Designing a minibinder against a Campylobacter rhodanese-like protein

The target is a rhodanese-like domain-containing protein from an unclassified Campylobacter.

Target sequence: MPKINFNEIKSIEITKQNAENFEQLIDIRTPYEWNETGVIKGAKLVYFYDNDRVFNPKFLEEILAVVDVNKPVALICRRGVRSLMGAEILASSGLFKEIINLSGGMSKLLFEGYETQEIEKP

Starting binder: DDEFEKFFKGSGKSSDSKKEYKELKIIFEALLRIFRKYPGSEEIIRKLEDIMEKNKNKPGVLRKLITAAIILMEELLEKEEEDDD

Folding the sequences together gives this model.
């Protein structure tokens, strides 16, 4: 049986140079934040808490629907705090092989001048 | 049926509040694990755990505790990582 890595959370600092190197990237900020700044190209969008700061009870389910748990899953938020909490929740589920917390967050990435992709509007 | 119940139940028809509560407790414990790493958090954790112990098998209370823990932890961790001046 392959080893299950229940508690392995890797921290990698996000940079303009590595932002598009994460095959399975989840932006867990609020919908307001996605619209305000745009997102990293290719990112999936699953909020951790909503615009009213109420925890998303479907957080884990929604991530599972858009990733392959046998490949690294990277989480990003604004500054790295929500993504750390989200990563710990994923680790506690026991379902993920490798979880990456992207430290510095979108705040650092935008300061470096990364050109975000606007989310689609109807 | 309620999308919230489906998140915490494997059968899609379950209304077992004990099972829902256990799933939420796993999430809450994951958040507390982060909290415990930081000095100054012990009294807050004790208060949150006391509320949980007085409200066993009440998923609604535990959802509020999860939200509260997230808000409090975000405030704590941002203060340690950032100086606005």
């Amino acid at each position: 049986m392959p080893k299950i890595n229940f508690n392995e959370i890797k921290s990698i600092e996000i940079t303009k140079q590595n932002a598009e190197n994460f095959e399975q990237l989840i932006d867990i900020r609020t919908p307001y934040e996605w619209n305000e700044t745009g997102v990293i190209k290719g990112a999936k969008l699953v909020y951790f808490y909503d615009n009213d700061r109420v925890f998303n009870p479907k957080f884990l389910e929604e991530i599972l629907a858009v990733v392959d748990v046998n490949k690294p899953v990277a989480l990003i938020c604004r500054r790295g705090v929500r993504s750390l909490m989200g990563a710990e929740i994923l680790a506690s589920s026991g379902l993920f092989k490798e979880i990456i917390n992207l430290s510095g967050g979108m705040s650092k990435l935008l300061f470096e001048g990364y050109e975000t992709q606007e989310i689609e509007k109807p | 049926d309620d999308e919230f119940e489906k998140f915490f139940k494997g059968s899609g028809k379950s209304s077992d509040s004990k099972k829902e509560y256990k799933e939420l407790k796993i999430i809450f414990e994951a958040l507390l694990r982060i909290f415990r790493k930081y000095p100054g958090s012990e009294e807050i954790i004790r208060k949150l755990e006391d509320i949980m112990e007085k409200n066993k098998n009440k998923p609604g209370v535990l959802r509020k505790l999860i939200t509260a823990a997230i808000i409090l932890m975000e405030e704590l961790l941002e203060k340690e990582e950032e100086d606005d001046d």

All structures and binding effects described here are computed predictions, not measurements.

What happens if the first step makes the edit Leu31Gln? This leucine, in the binder's helix 2, rests against the target's Met85 and Ile89. Predicted binding is far weaker, and no reliable bound arrangement emerges. A polar amide probably suits this greasy patch poorly.

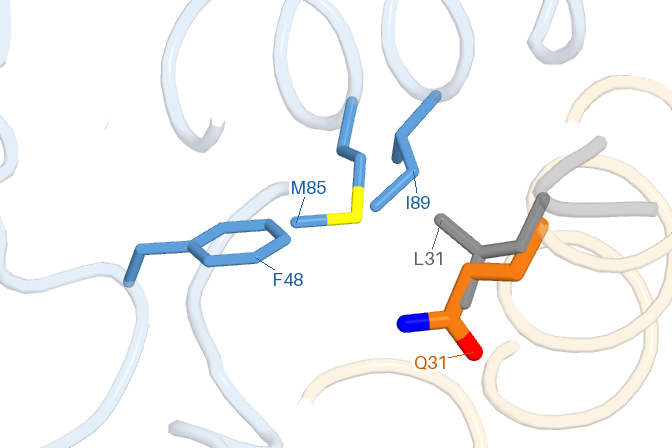
Leu31Gln near target Phe48, Met85 and Ile89, with the old side chain gray, the new one orange and target residues blue. Here and below, any dashes link polar atoms that lie close in one sampled model; a bond that most other predictions lack is treated as absent in the text.

How about Phe7Pro + Leu31Gly, changing the same leucine along with a helix 1 residue that has no stable target contact? The pair is predicted to destabilize the complex. Gly31 only grazes the target's Met85, and the binder shifts. Lost hydrophobic packing would fit both results at position 31, though the proline may contribute.

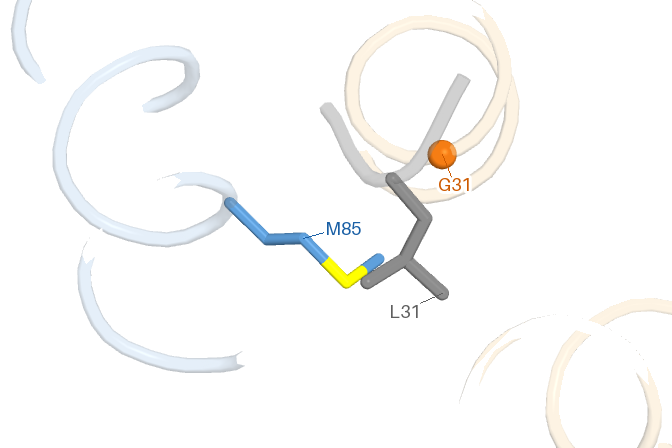
Leu31Gly beside target Met85, with the old binder laid onto the new pose.

What does Met73Trp do in helix 4, where the methionine lies against the target's Met85? The predicted effect is negative. Tryptophan keeps that contact, but the binder moves, perhaps to accommodate a rigid ring where a flexible chain used to fit.

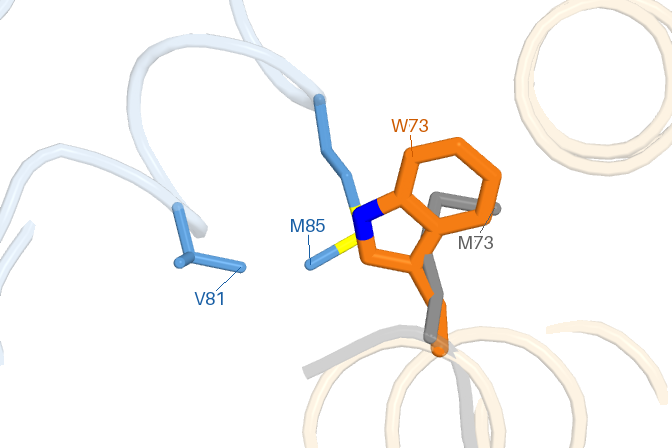
Met73Trp with target Val81 and Met85.

What follows from Phe8Val + Glu74Trp? Phe8 has no lasting target contact, while Glu74, in helix 4, hydrogen-bonds to the target's Tyr49, packs against Tyr49 and Val81, and forms salt bridges with Arg53 and Arg82. This variant is expected to be a much weaker binder. The binder shifts, and Trp74 merely leans on Arg53. Losing the polar network is the likely cause, although Phe8Val is not tested alone.

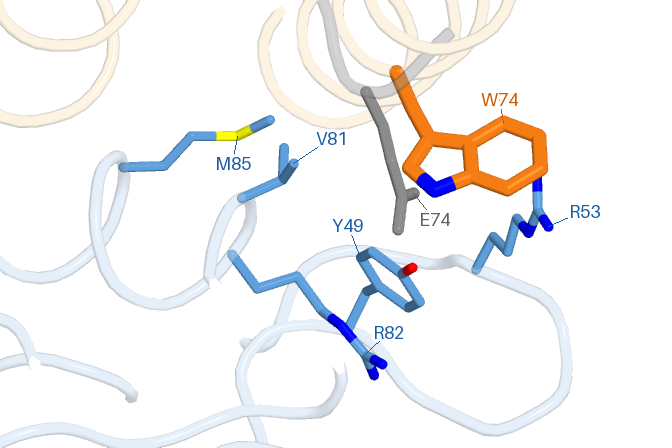
Glu74Trp among target Tyr49, Arg53, Val81, Arg82 and Met85.

And Glu74Asp, which offers those same partners the same charge on a shorter chain? It is predicted to bind more weakly. Aspartate keeps the hydrogen bond to the target's Tyr49 and the bridge to Arg53, but loses the packing and the bridge to Arg82. Reach seems to matter as well as charge.

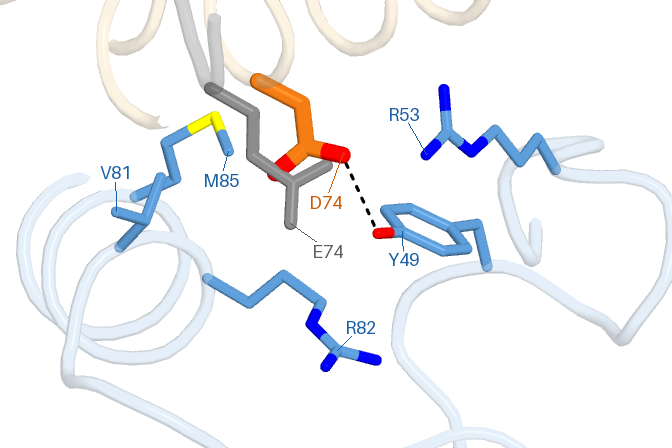
Glu74Asp among target Tyr49, Arg53, Val81, Arg82 and Met85.

What should we expect of Ile27Ala + Arg63Met? Ile27, in helix 2, touches the target's Phe55 and Ile89, and Arg63, in helix 4, touches its Pro57. Predicted binding is stronger, so this becomes the working design. Ala27 retains both partners, and Met63 meets Phe55 as well as Pro57. The binder's Leu24 also reaches Phe55, and its Glu23 reaches the target's Leu60, near Glu61. A smaller residue may let helix 2 settle closer while methionine adds nonpolar surface, but neither edit can be credited separately.

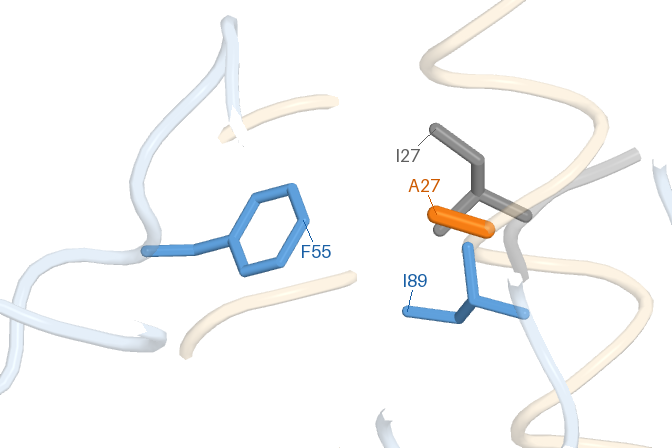
Ile27Ala with target Phe55 and Ile89.

Where does Ala27Pro + Ala30Gly take this new working design? Ala27 sits against the target's Phe55 and Ile89, and Ala30 against its Glu88 and Ile89. The edits are predicted to destabilize the complex. Pro27 keeps both contacts, while Gly30 trades its packing for a backbone hydrogen bond to the target's Ser92. Proline and glycine both tend to weaken helices, which may be the cost here.

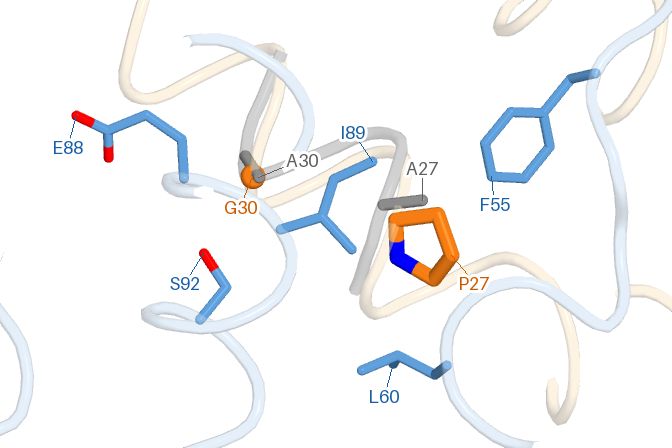
Ala27Pro + Ala30Gly near target Phe55, Leu60, Glu88, Ile89 and Ser92.

Now what of Ala27Phe + Glu74Gln, changing the alanine beside the target's Phe55 and Ile89 and the glutamate that bridges its two arginines? The predicted effect is strongly negative. Phe27 adds the target's Leu60, but the binder's Glu23 and Leu24 lose their packing. Gln74 still hydrogen-bonds to the target's Tyr49, yet cannot form salt bridges. Crowding, lost charge or both could be responsible.

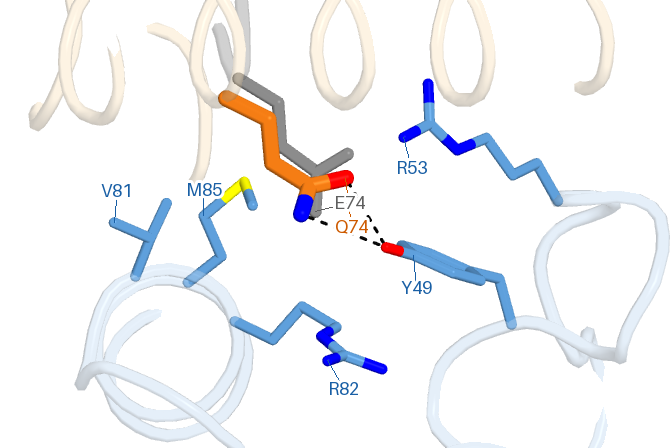
Glu74Gln among target Tyr49, Arg53, Val81, Arg82 and Met85.

How does Arg33Tyr + Ile70Glu fare? Arg33, in helix 2, forms a salt bridge with the target's Glu88 and a hydrogen bond with its Ser92. Ile70, in helix 4, nestles among the target's Phe48, Tyr49, Phe55 and Met85. The variant is predicted to bind far more weakly. Tyr33 just lies against Glu88, and Glu70 loses Phe55 while reaching the target's Val81 and Arg82. Putting a charge in a largely nonpolar pocket probably adds to the cost of losing the arginine's bonds.

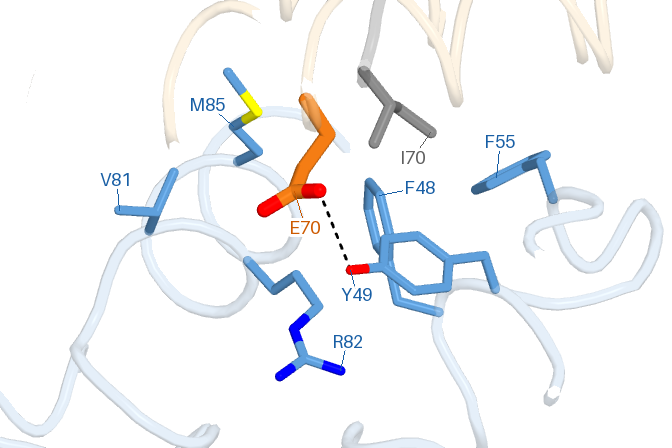
Ile70Glu among target Phe48, Tyr49, Phe55, Val81, Arg82 and Met85.

What comes of Glu23Gln, given that this helix 2 glutamate touches the target's Leu60 and lies near the like-charged Glu61? Predicted binding is essentially unchanged, and the working design keeps Glu23. Glutamine only brushes the target's Pro57, Leu60 and Glu61, so any relief from repulsion may be offset by looser packing.

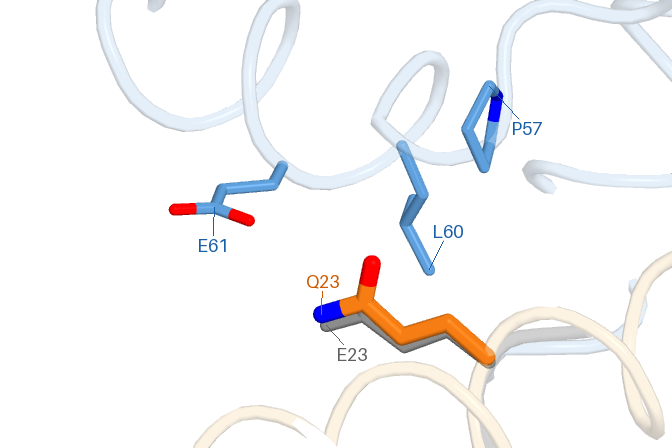
Glu23Gln near target Pro57, Leu60 and Glu61.

What if the step is Ala30Tyr + Arg33Glu? The alanine faces the target's Glu88 and Ile89, and the arginine bonds to its Glu88 and Ser92. The result is expected to be a far weaker binder, with no dependable placement on the target. Plausibly, tyrosine is too large for the space, and the reversed charge repels Glu88.

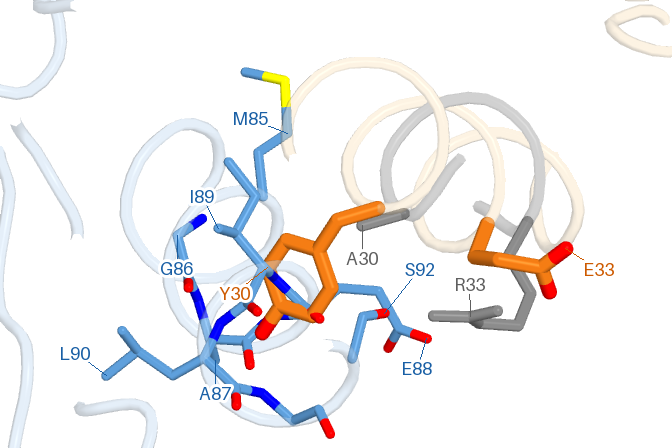
Ala30Tyr + Arg33Glu laid onto the earlier design's pose, beside target residues Met85 through Ser92.

And Ala30Leu + Glu81Lys, which changes that same alanine together with a helix 4 glutamate that scarcely meets the target's Arg79? Predicted binding is much weaker, again without a trustworthy bound structure. Both larger residues at position 30 accompany this result, suggesting a tight space, but both come with a charge reversal that could share the blame.

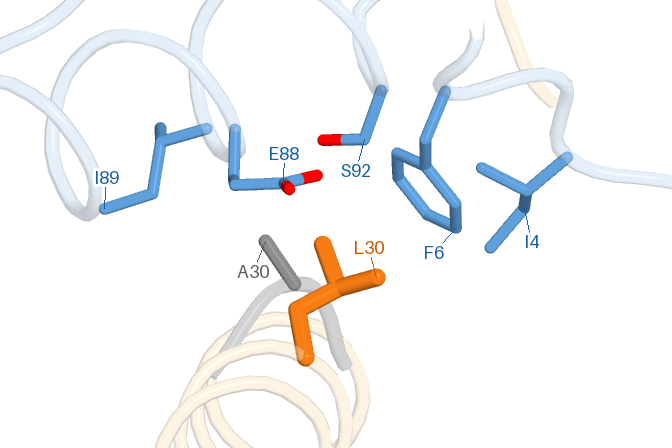
Ala30Leu with target Ile4, Phe6, Glu88, Ile89 and Ser92.

What does Ala27Tyr + Glu74Gln bring, again altering the alanine on the target's Phe55 and Ile89 and the glutamate paired with its Arg53 and Arg82? It is predicted to destabilize the complex greatly. Tyr27 extends its contacts to the target's Pro57, Phe59 and Leu60, with hydrogen bonds to the backbone of Pro57 and Leu60. However, the binder's Glu23 and Leu24 lose their packing, and Gln74 lacks the salt bridges. The extra contacts apparently do not compensate, though the two edits cannot be disentangled.

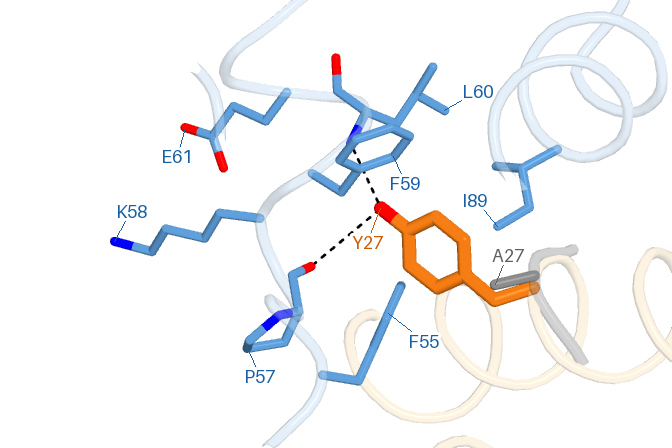
Ala27Tyr with target Phe55, Pro57, Lys58, Phe59, Leu60, Glu61 and Ile89.

What about Thr67Asn, at a helix 4 threonine that hydrogen-bonds to the backbone of the target's Phe55? This variant is predicted to bind more tightly and becomes the working design. Asparagine bonds to the same backbone, so the contacts alone do not explain the gain. Its amide may offer better geometry.

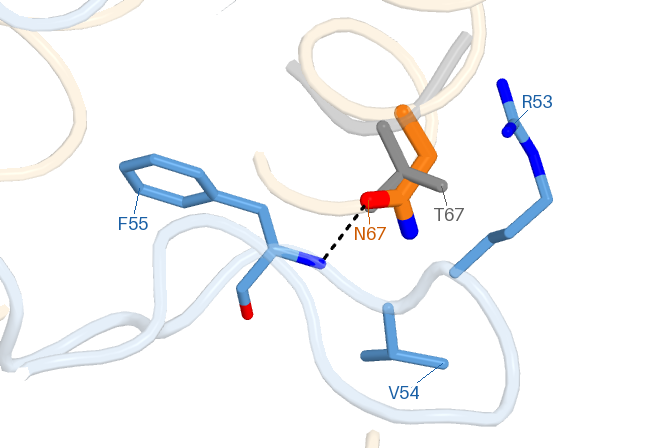
Thr67Asn beside target Arg53, Val54 and Phe55.

How does the working design respond to Glu81Leu, at a position that now has no persistent target contact? The predicted effect is neutral, and the edit is not kept. Leucine only skims the target's Arg79 and Val81, probably too lightly to matter.

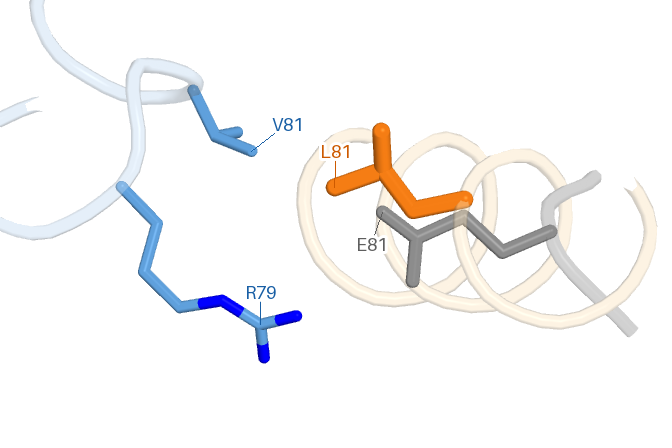
Binder edit Glu81Leu near target Arg79 and Val81.

What happens with Arg33Tyr + Ile34Glu? Arg33 bonds to the target's Glu88 and Ser92, and its neighbor Ile34 packs against the target's Met85 and Glu88. Predicted binding is weaker. Tyr33 touches Glu88 without the bonds, while Glu34 contacts the target's Leu84 and brings a negative charge close to Glu88. Exchanging attraction for repulsion is a likely explanation.

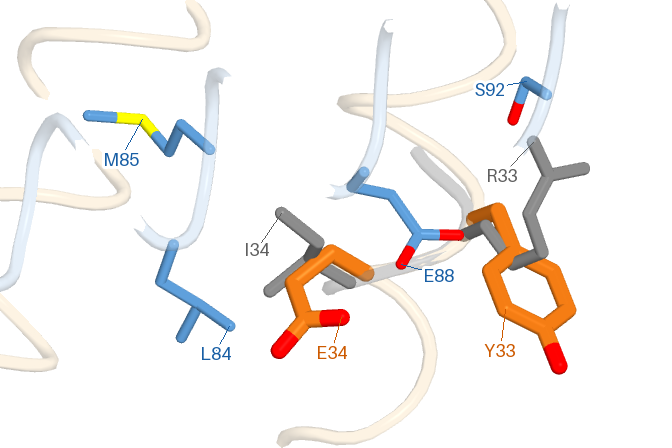
Arg33Tyr + Ile34Glu with target Leu84, Met85, Glu88 and Ser92.

What results from Lys9Arg + Glu23Gln? Lys9 is a loop residue without a regular target contact, and Glu23 still touches the target's Leu60 near Glu61. Predicted binding stays about the same, so neither edit is adopted. Arg9 finds no steady partner, and Gln23 again makes only glancing contacts. A salt bridge appears between the binder's Lys37 and the target's Glu88, without evident benefit.

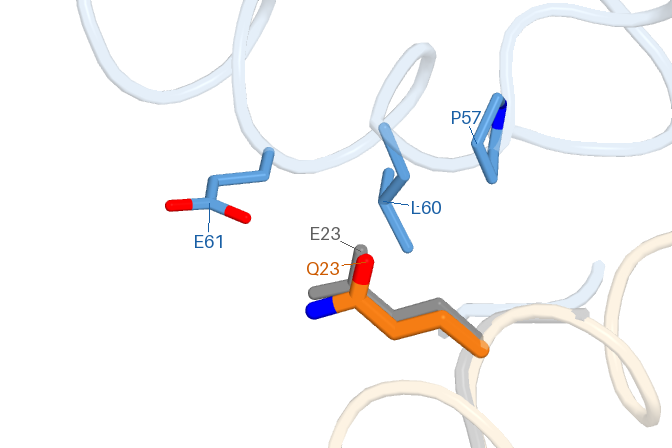
Glu23Gln beside target Pro57, Leu60 and Glu61.

The best design overall therefore carries Ile27Ala + Arg63Met + Thr67Asn. It is expected to be a much stronger binder than the starting design, and its interface is predicted with confidence.

Final binder: DDEFEKFFKGSGKSSDSKKEYKELKIAFEALLRIFRKYPGSEEIIRKLEDIMEKNKNKPGVLMKLINAAIILMEELLEKEEEDDD

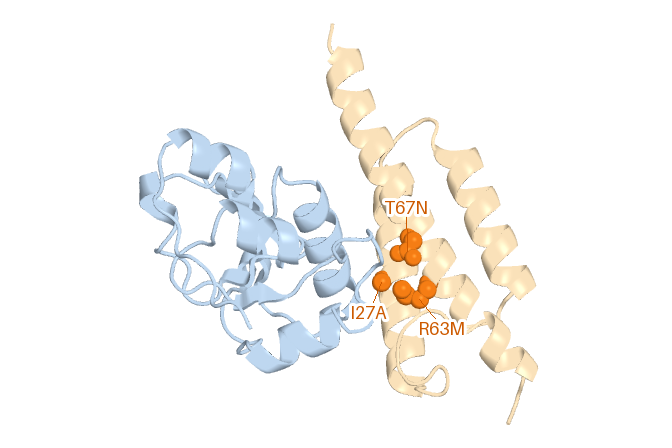
The final complex, with the target pale blue, the binder pale orange and side chains that differ from the start as orange spheres.

So what does this target want from a binder? The predictions favor helices 2 and 4 covering its nonpolar surface around Phe55, Met85 and Ile89. On the binder, that means hydrophobic side chains of moderate size at Leu31, Ile34, Ile70 and Met73, small alanines at 27 and 30, and methionine at 63. The evidence is most direct for 31 and 73, since the others changed only in pairs.

Around that core, the predictions favor specific polar partners. The binder's Arg33 serves the target's Glu88 and Ser92, and its Asn67 serves the backbone of Phe55. Its Glu74 supplies a long, negatively charged side chain for the target's Tyr49 and Arg53, and in some models Arg82. Binder positions 9, 23 and 81 appear tolerant of the edits that left predicted binding unchanged.

The predictions argue against polar or charged groups in the hydrophobic core, bulky residues at binder positions 27, 30 and 73, proline or glycine along the contact face of helix 2, added negative charge near the target's Glu88, and shortening or neutralizing the binder's Glu74.